# Reading a nanobody's interface with a poplar dirigent protein

The target is a dirigent protein from Populus, possibly just one domain of it: MAQPLHHYVLPLLLLALSFKATSTSTHNSHGLKSLHFTLYQQEAINKTVYLIVKGVTGPDVSPSASPFGSLFVNQDLLTISPNSSSKVVGVAEGVAITSSLDGLTNIVMEKITLELKHYKGSVSVLGTAHNIEVFDLPVVGGTGDFMFVQGYIKPSLVTFENPNIVYKIEFHLYWPSYVANHFSHSDRSSTLNGV

The starting binder is a 116-residue nanobody: EVKLVESGGGLVQPGGSLRLSCAASGSLRSYLAVGWYRQTPGKQRDLVADINSFDVISYGDSVKGRFTISRDNTKNTVYLQMNSLKPEDTAVYYCYGAVLFSGPYWGQGTQVTVSS

Predicted starting complex, target first:
């Protein structure tokens, strides 16, 4: 059983309702499970996100870019609404490295710890963020109630007024069929016949 | 609407100085980065200097030590102090502003000519 997020925030009132995943997680006809919800990431320049390594400026660096090799680290709260005083239900901890010579793309690795009404654990992403283009970050796994999770998140901007940035984070989470099979019947005890 | 207006270009002798200004619409605090590029005929635009939202400054190699970028968030203005000017600094200088997930916006440019 995962402990509450007391080392980052005071005890949370868990209130992540009104998302479609609650109904789909209990009655999937194929035993498949999915979970879809939206949270808001509260980031503050030089407070929760820091530039740790200044990259190198090349001849082809694009205007909306950081230098190639720039390294950022963050620890941002996730809230249920864009309002930064709304309930905190998670923490995103991550790094980003500017990974293109033109400075437009970053490899992002982020662990997102969540304490939702019915789900406690973490979701991890590894993928490419783009400073201009729309992008998704693939989910590479999870812990706790998110064990074996796959899918993607879709970040977008809500507001930016330095030092504060509010991101909208759409979570599109899916479990593979072997997780559903483990949950939906006793074939777990006879896993050798699940082939 | 993002709008950027440069001023301060002109003709100057080698070794001289100019200060360029860029007035930005709205708040500079809403920009991921602001700065200057320059272009000579037949060439691509080159980075001159920028300041990002972390207050980190980058300079193009050919201007490092001679040019200084700064900004005034209360006046929503970006400055380029250009010292020790050389004939190869002759170009159209463009102000730009990068808006996260929207892309760069450009001013109309201001001509700088360094010649004796």
């Amino acid at each position: 059983m995962a402990q509450p997020l007391h080392h980052y925030v005071l005890p949370l009132l868990l209130l992540a309702l009104s998302f479609k995943a609650t109904s789909t997680s209990t009655h999937n006809s194929h035993g498949l499970k999915s979970l879809h919800f939206t949270l808001y990431q509260q980031e503050a320049i030089n407070k929760t996100v820091y530039l740790i390594v200044k990259g190198v400026t090349g001849p082809d660096v694009s205007p909306s870019a950081s230098p190639f090799g720039s390294l950022f680290v963050n620890q941002d709260l996730l809230t249920i609404s864009p309002n930064s005083s709304s309930k905190v239900v998670g923490v995103a901890e991550g790094v980003a490295i500017t990974s293109s010579l033109d400075g437009l793309t970053n490899i992002v690795m982020e662990k997102i710890t969540l304490e939702l009404k019915h789900y406690k654990g973490s979701v991890s992403v590894l993928g490419t963020a783009h400073n201009i283009e729309v992008f998704d970050l693939p989910v590479v796994g999870g812990t706790g109630d998110f064990m074996f999770v796959q899918g993607y998140i879709k970040p977008s901007l809500v507001t930016f007024e330095n030092p504060n940035i509010v991101y909208k984070i759409e979570f599109h989470l899916y479990w593979p069929s072997y997780v559903a099979n483990h949950f939906s019947h006793s074939d777990r005890s006879s896993t050798l016949n699940g082939v | 609407e993002v709008k950027l207006v440069e001023s301060g270009g002109g003709l100057v002798q080698p070794g001289g100085s100019l200060r360029l200004s860029c007035a930005a619409s709205g708040s500079l605090r809403s920009y991921l980065a602001v700065g200057w590029y320059r272009q000579t005929p037949g060439k691509q635009r080159d980075l001159v200097a920028d300041i990002n939202s972390f207050d980190v400054i980058s300079y193009g190699d050919s201007v490092k030590g001679r040019f200084t970028i700064s900004r005034d968030n209360t006046k929503n203005t970006v400055y380029l102090q250009m010292n020790s000017l050389k004939p190869e600094d002759t170009a159209v200088y463009y102000c730009y502003g990068a808006v996260l997930f929207s892309g760069p916006y450009w001013g109309q440019g201001t001509q700088v000519t360094v010649s004796s």

Numbering runs sequentially along each chain, not by an antibody scheme. The site spans strands and loops of the target. The binder's CDR1 loop meets target F160, E161 and N162, while CDR2 reaches a largely hydrophobic patch of target I45, V49, Y50, L51 and F72. CDR3 lies against target N131, F135, S156 and L157, and joins the framework around target P63.

All structures and binding outcomes here are computed, not measured. Each mutant carries swaps in the binder and is compared with the current lead, initially the starting design.

## 1. Positions 30 and 54

Can you tell me whether S30W with F54T improves affinity? No, predicted affinity drops sharply, and no reliable pose emerges.

Binder S30 hydrogen-bonded to target E161 and the F160 backbone, while binder F54 filled the hydrophobic patch. Tryptophan may crowd the first spot and threonine underfill the second, but we cannot separate their effects.

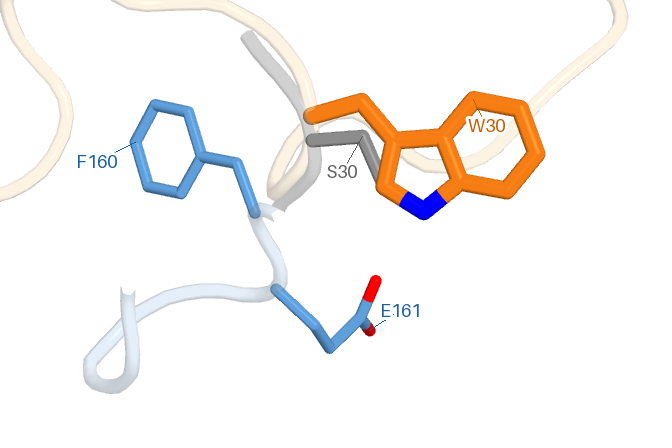
S30W laid onto the earlier pose near target F160 and E161, with the old side chain gray, the new one orange and target residues blue. Throughout, dashed lines are the polar contacts of just the one model drawn; the text counts only contacts that most of the models share.

## 2. Positions 30, 33 and 53

We introduce S30V, A33F and S53T. What happens to binding? Predicted binding falls steeply, leaving no trustworthy pose.

Valine lacks the hydroxyl that binder S30 offered the target. Binder A33 had no stable contact, and S53 bonded to target N162 through its backbone. Any of these swaps could be responsible.

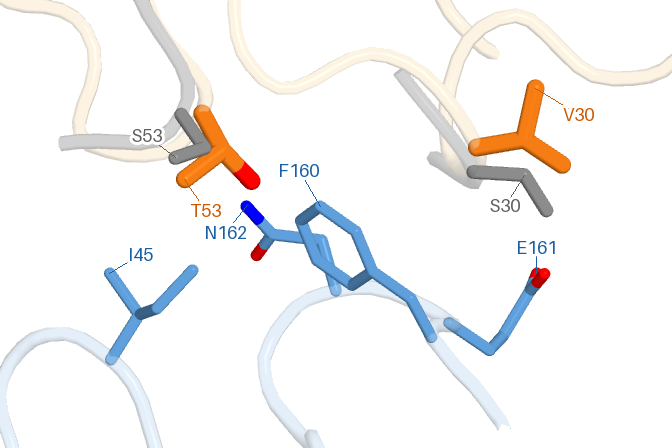
S30V and S53T laid onto the earlier pose, with target I45, F160, E161 and N162.

## 3. Positions 27 and 53

Suppose we make S27D and S53D. How would binding respond? It would probably weaken greatly, and the model cannot place this mutant with confidence.

Binder S27 hydrogen-bonded to target E161, so an aspartate there may bring like charges together. The other aspartate could also contribute.

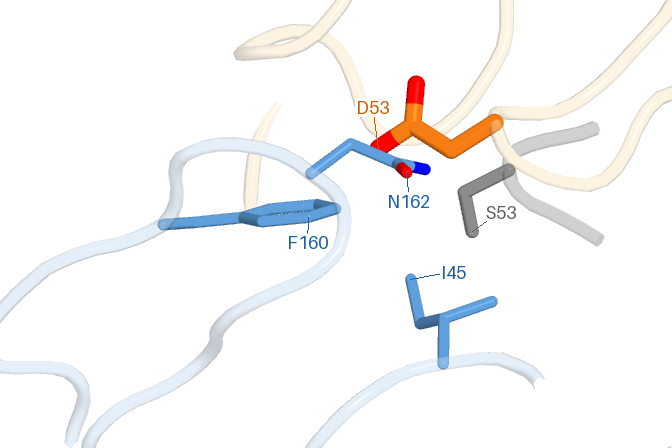
S53D laid onto the earlier pose beside target I45, F160 and N162.

## 4. Positions 29 and 31

Does R29H with Y31I improve affinity? No, computed affinity is much lower.

Binder H29 still rests against target E161 and N162, but loses arginine's hydrogen bonding to N162. Position 31 grazes target F160 either way. Binder S27 and S30 also lose their hydrogen bonds, so CDR1's polar attachment seems to loosen, outweighing binder F101's new contact with target Y167.

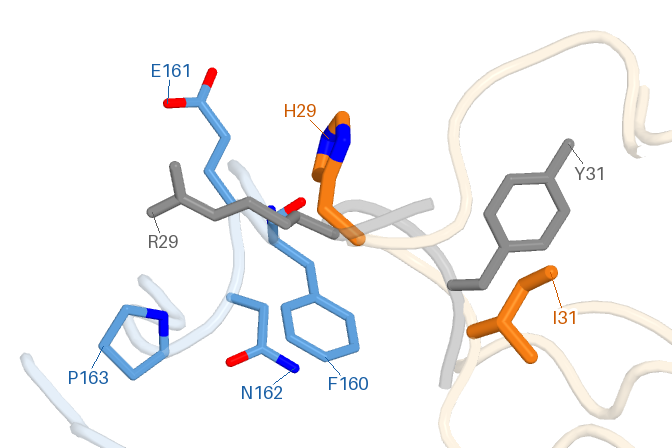
R29H and Y31I near target F160, E161, N162 and P163.

## 5. Position 31

We try Y31F alone. What happens? Predicted binding decreases.

Both rings only brush target F160, yet the pose shifts. Binder S30 loses its hydrogen bonds, while S53 gains one to target N162. The tyrosine hydroxyl may matter indirectly, by helping to position the loop.

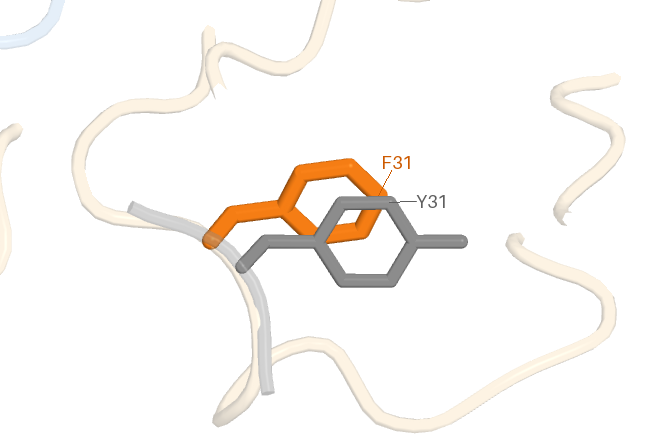
Y31F, with no target residue close enough to be drawn.

## 6. Position 53

Suppose we introduce S53G. What would binding do? It would probably weaken.

The backbone hydrogen bond from this CDR2 position to target N162 survives, so the contacts do not explain the decline.

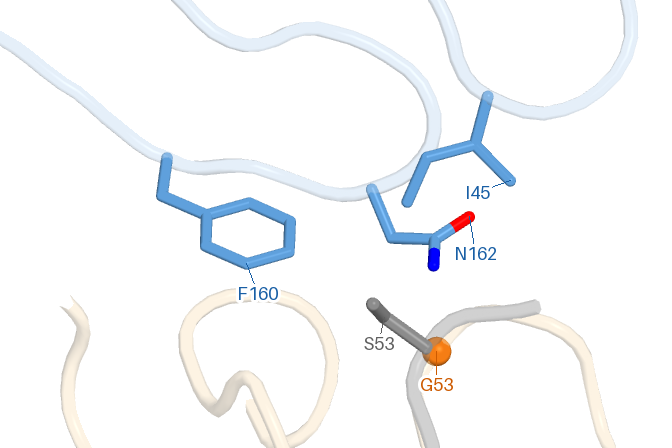
S53G beside target I45, F160 and N162.

## 7. Position 53 again

Can S53A improve affinity? No, predicted affinity plunges, and no dependable pose is found.

Alanine removes only the hydroxyl, and binder S53 reached target N162 through its backbone. The position is evidently sensitive, but why alanine fares worse than glycine is unclear.

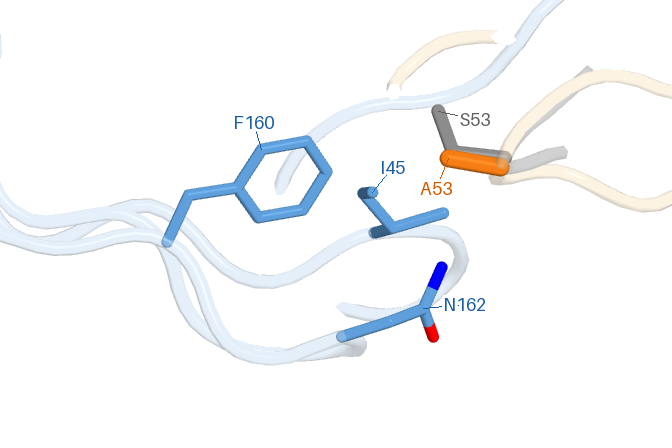
S53A laid onto the earlier pose near target I45, F160 and N162.

## 8. Positions 29, 30 and 100

We combine R29Q, S30D and L100F. What happens to binding? It is predicted to decrease.

In a shifted pose, binder F100 extends leucine's contact with target L157 to F160 and Y167. However, binder Q29 retains only a backbone bond to target N162, and D30 trades serine's hydrogen bonds for glancing contact. Binder S27 and S53 lose their bonds too, and F101 leaves target F135. These losses may outweigh the added packing.

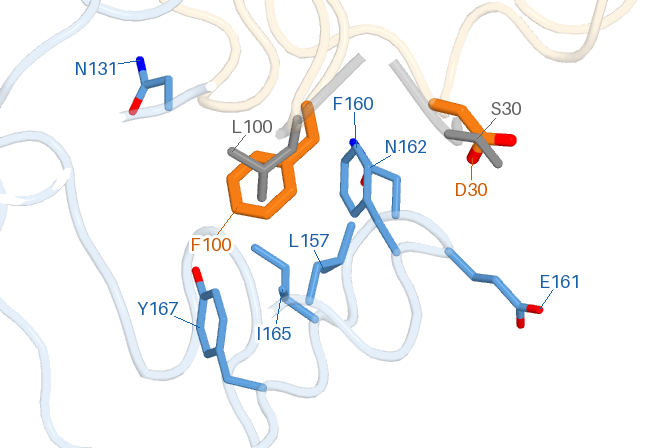
L100F and S30D among target residues including L157, F160, E161 and Y167.

## 9. Positions 53, 54 and 100

Suppose S53V, F54L and L100S go in together. What would follow? Binding would likely weaken severely, with no convincing pose.

Leucine offers the target's hydrophobic patch less surface than binder F54 did, and serine is a poor substitute for binder L100 against target L157. Valine also alters sensitive position 53, so the blame cannot be assigned.

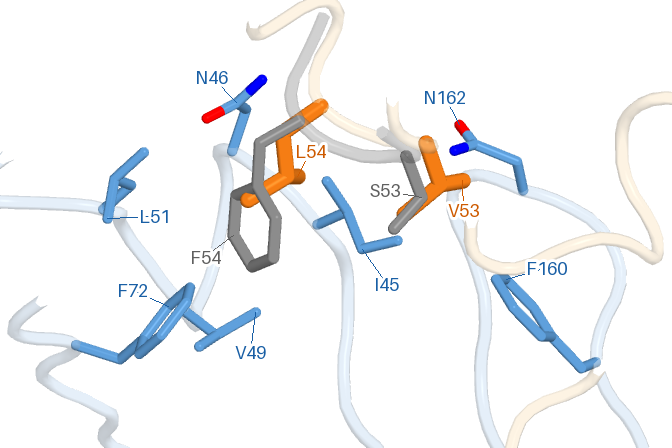
F54L and S53V laid onto the earlier pose, with target residues including I45, V49, L51, F72 and N162.

## 10. Positions 100 and 101

Does L100I with F101I raise affinity? No, modelled affinity drops.

Binder I100 keeps target L157 and adds F160. But binder F101 lay against target F135, S156 and L157 and shared a backbone hydrogen bond with N131, whereas I101 merely skims target I132 and L157. Losing the broad ring plausibly costs most, although contacts change elsewhere too.

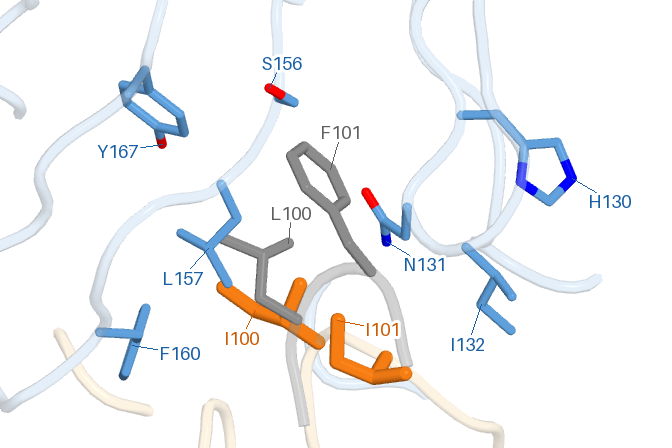
F101I and L100I with target residues including N131, I132, L157 and F160.

## 11. Position 32

We introduce L32T. What happens to binding? Predicted binding increases, and this mutant becomes the current lead.

Both side chains rest against target F160. The smaller, more polar threonine may sit more comfortably in CDR1, but the contacts alone do not explain the gain.

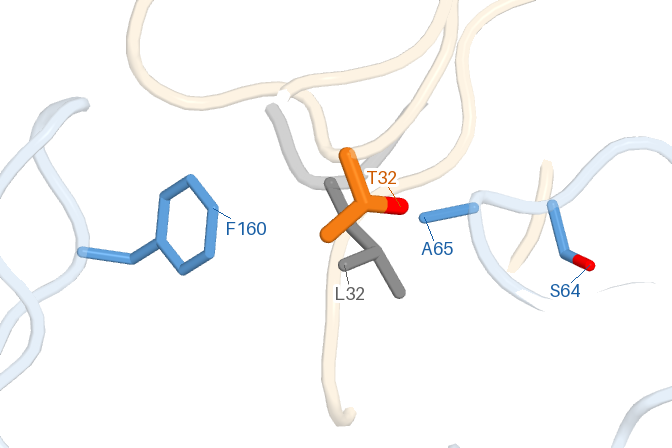
L32T near target S64, A65 and F160.

## 12. Position 52

Suppose we add N52L. What would binding do? It would probably weaken a great deal, and the pose becomes uncertain.

Binder N52 made only slight contact with target L51. Its polar amide may support the shape of CDR2 in a way leucine cannot.

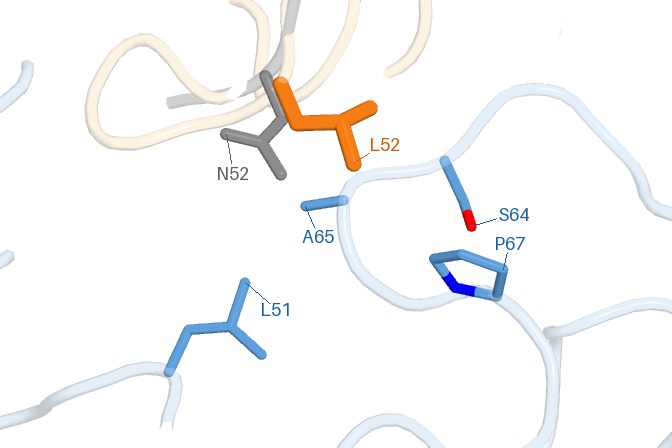
N52L laid onto the earlier pose near target L51, S64, A65 and P67.

## 13. Positions 27 and 53

Does S27T with S53M improve affinity? Yes, predicted affinity improves, and both swaps enter the current lead.

Binder M53 keeps the backbone bond to target N162 and now nestles against I45 and F160. Its long, flexible side chain may reach nonpolar surface that the shorter residues tried here could not. Binder T27 leans on target E161 instead of hydrogen-bonding, and S30 loses its bond to E161. Methionine is the likelier contributor, though it is not tested alone.

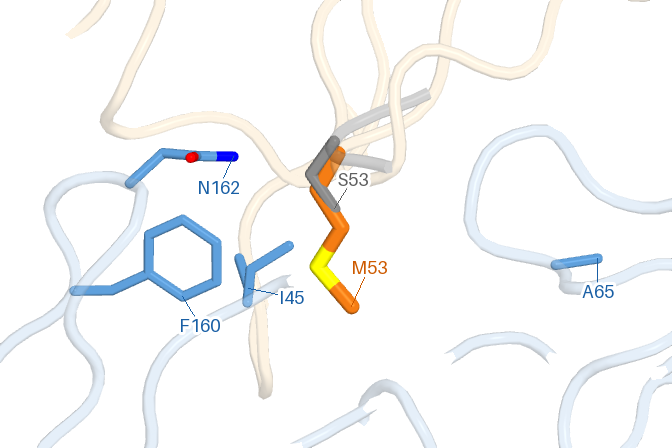
S53M among target I45, A65, F160 and N162.

## 14. Positions 32 and 54

We make T32W and F54Y. What happens? Computed binding decreases sharply.

Binder W32 still meets target F160, but Y54 keeps only target I45, L51 and F72, losing V49 and Y50. The pose shifts, and binder M53 loses its bond to target N162. Tryptophan's bulk, a hydroxyl in the hydrophobic patch, or both may be responsible.

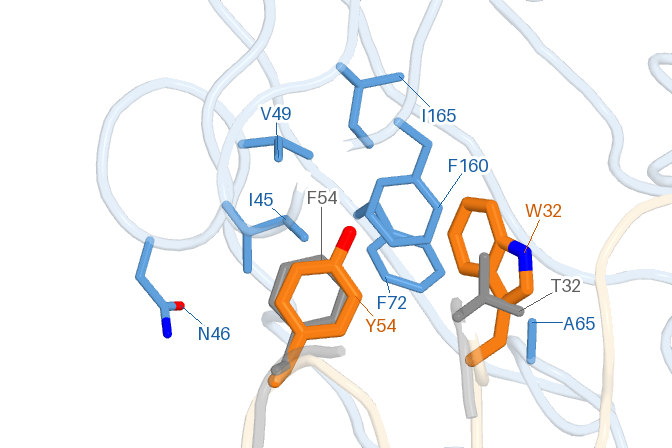
F54Y and T32W with target residues including I45, V49, F72 and F160.

## 15. Positions 100, 101 and 103

Suppose we introduce L100E, F101I and G103H. How would binding fare? It would probably be far weaker.

In the current lead, binder L100 touches target L157, F160 and Y167. Glutamate holds none of them, as we might expect of a charge facing nonpolar surface. Binder I101 contacts only target N131, and H103 loses glycine's faint contacts. The pose shifts, breaking binder R29's salt bridge with target E161.

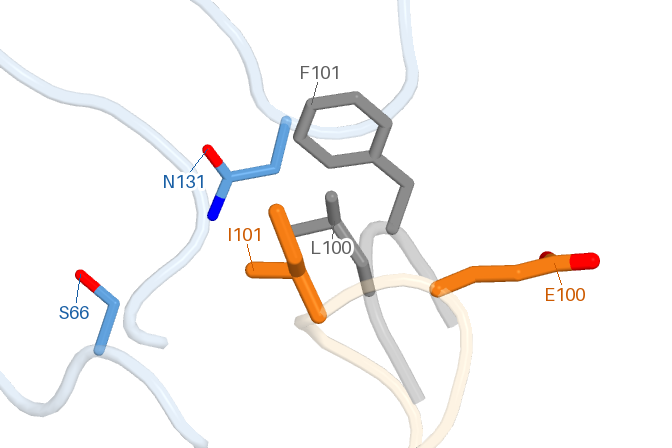
F101I and L100E near target S66 and N131, with the old binder laid onto the new pose.

## 16. Position 102

Can S102T improve affinity? No, predicted affinity drops.

Binder S102 brushes target S64, N131 and I132, and threonine loses only the touch on S64. Such faint contacts hardly explain the result, though a branched side chain might strain this CDR3 turn.

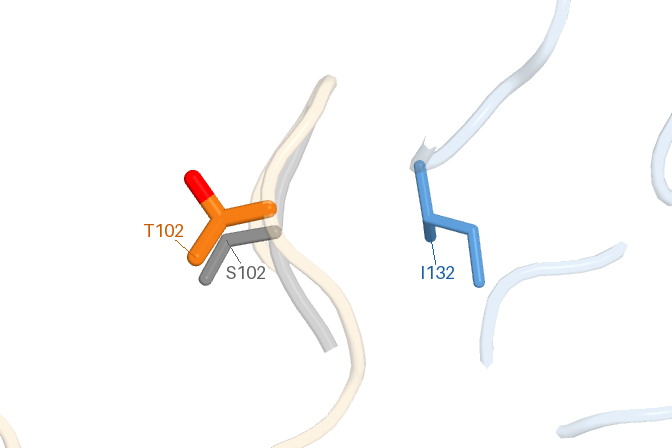
S102T beside target I132.

## 17. Positions 27, 99 and 102

We introduce T27S, V99K and S102E. What happens to binding? It is predicted to increase, and all three swaps are kept.

Restored binder S27 hydrogen-bonds to target E161 again, while S30 loses its bond to the F160 backbone. Binder K99 and E102 skim the target just as their predecessors did, around N131. The recovered bond or the new charges in CDR3 may help, but no swap is isolated.

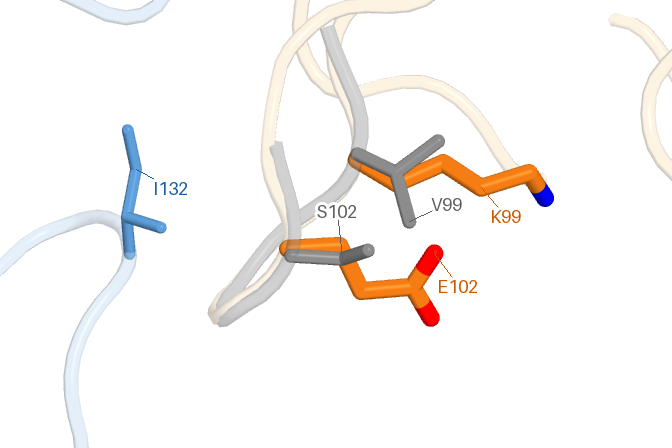
S102E and V99K near target I132.

## What this target wants

The best design overall carries L32T, S53M, V99K and S102E. It is predicted to bind far better than the start, with a confidently modelled interface: EVKLVESGGGLVQPGGSLRLSCAASGSLRSYTAVGWYRQTPGKQRDLVADINMFDVISYGDSVKGRFTISRDNTKNTVYLQMNSLKPEDTAVYYCYGAKLFEGPYWGQGTQVTVSS

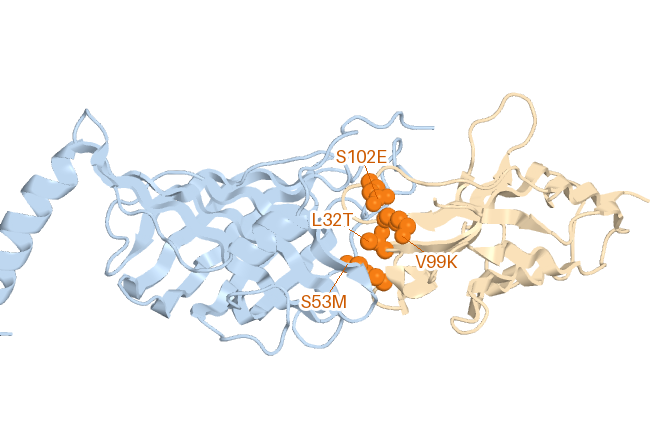
The whole final complex, with the target pale blue, the binder pale orange and side chains that differ from the start as orange spheres.

The predictions favor hydrophobic side chains at the main contacts. Binder F54 covers the patch around target I45, L51 and F72, and M53 reaches target I45 and F160. Binder L100 and F101 share target L157 and Y167, with F101 also meeting F135. Binder Y37, Y96, P104 and W106 surround target P63, though none was varied.

Around these, the favored design keeps binder S27 and R29 against target E161, a small threonine at 32, and backbone bonds to target N131 and N162. Binder S30's hydrogen bonds appear dispensable, and charge is tolerated at peripheral positions 99 and 102.

The predictions argue against glycine or alanine at binder position 53, and against Y31F, N52L and S102T, although those three positions scarcely touch the target. With less certainty, because the swaps came in groups, they also discourage replacing binder R29, F54 or F101, making position 100 polar, or placing acidic residues beside target E161.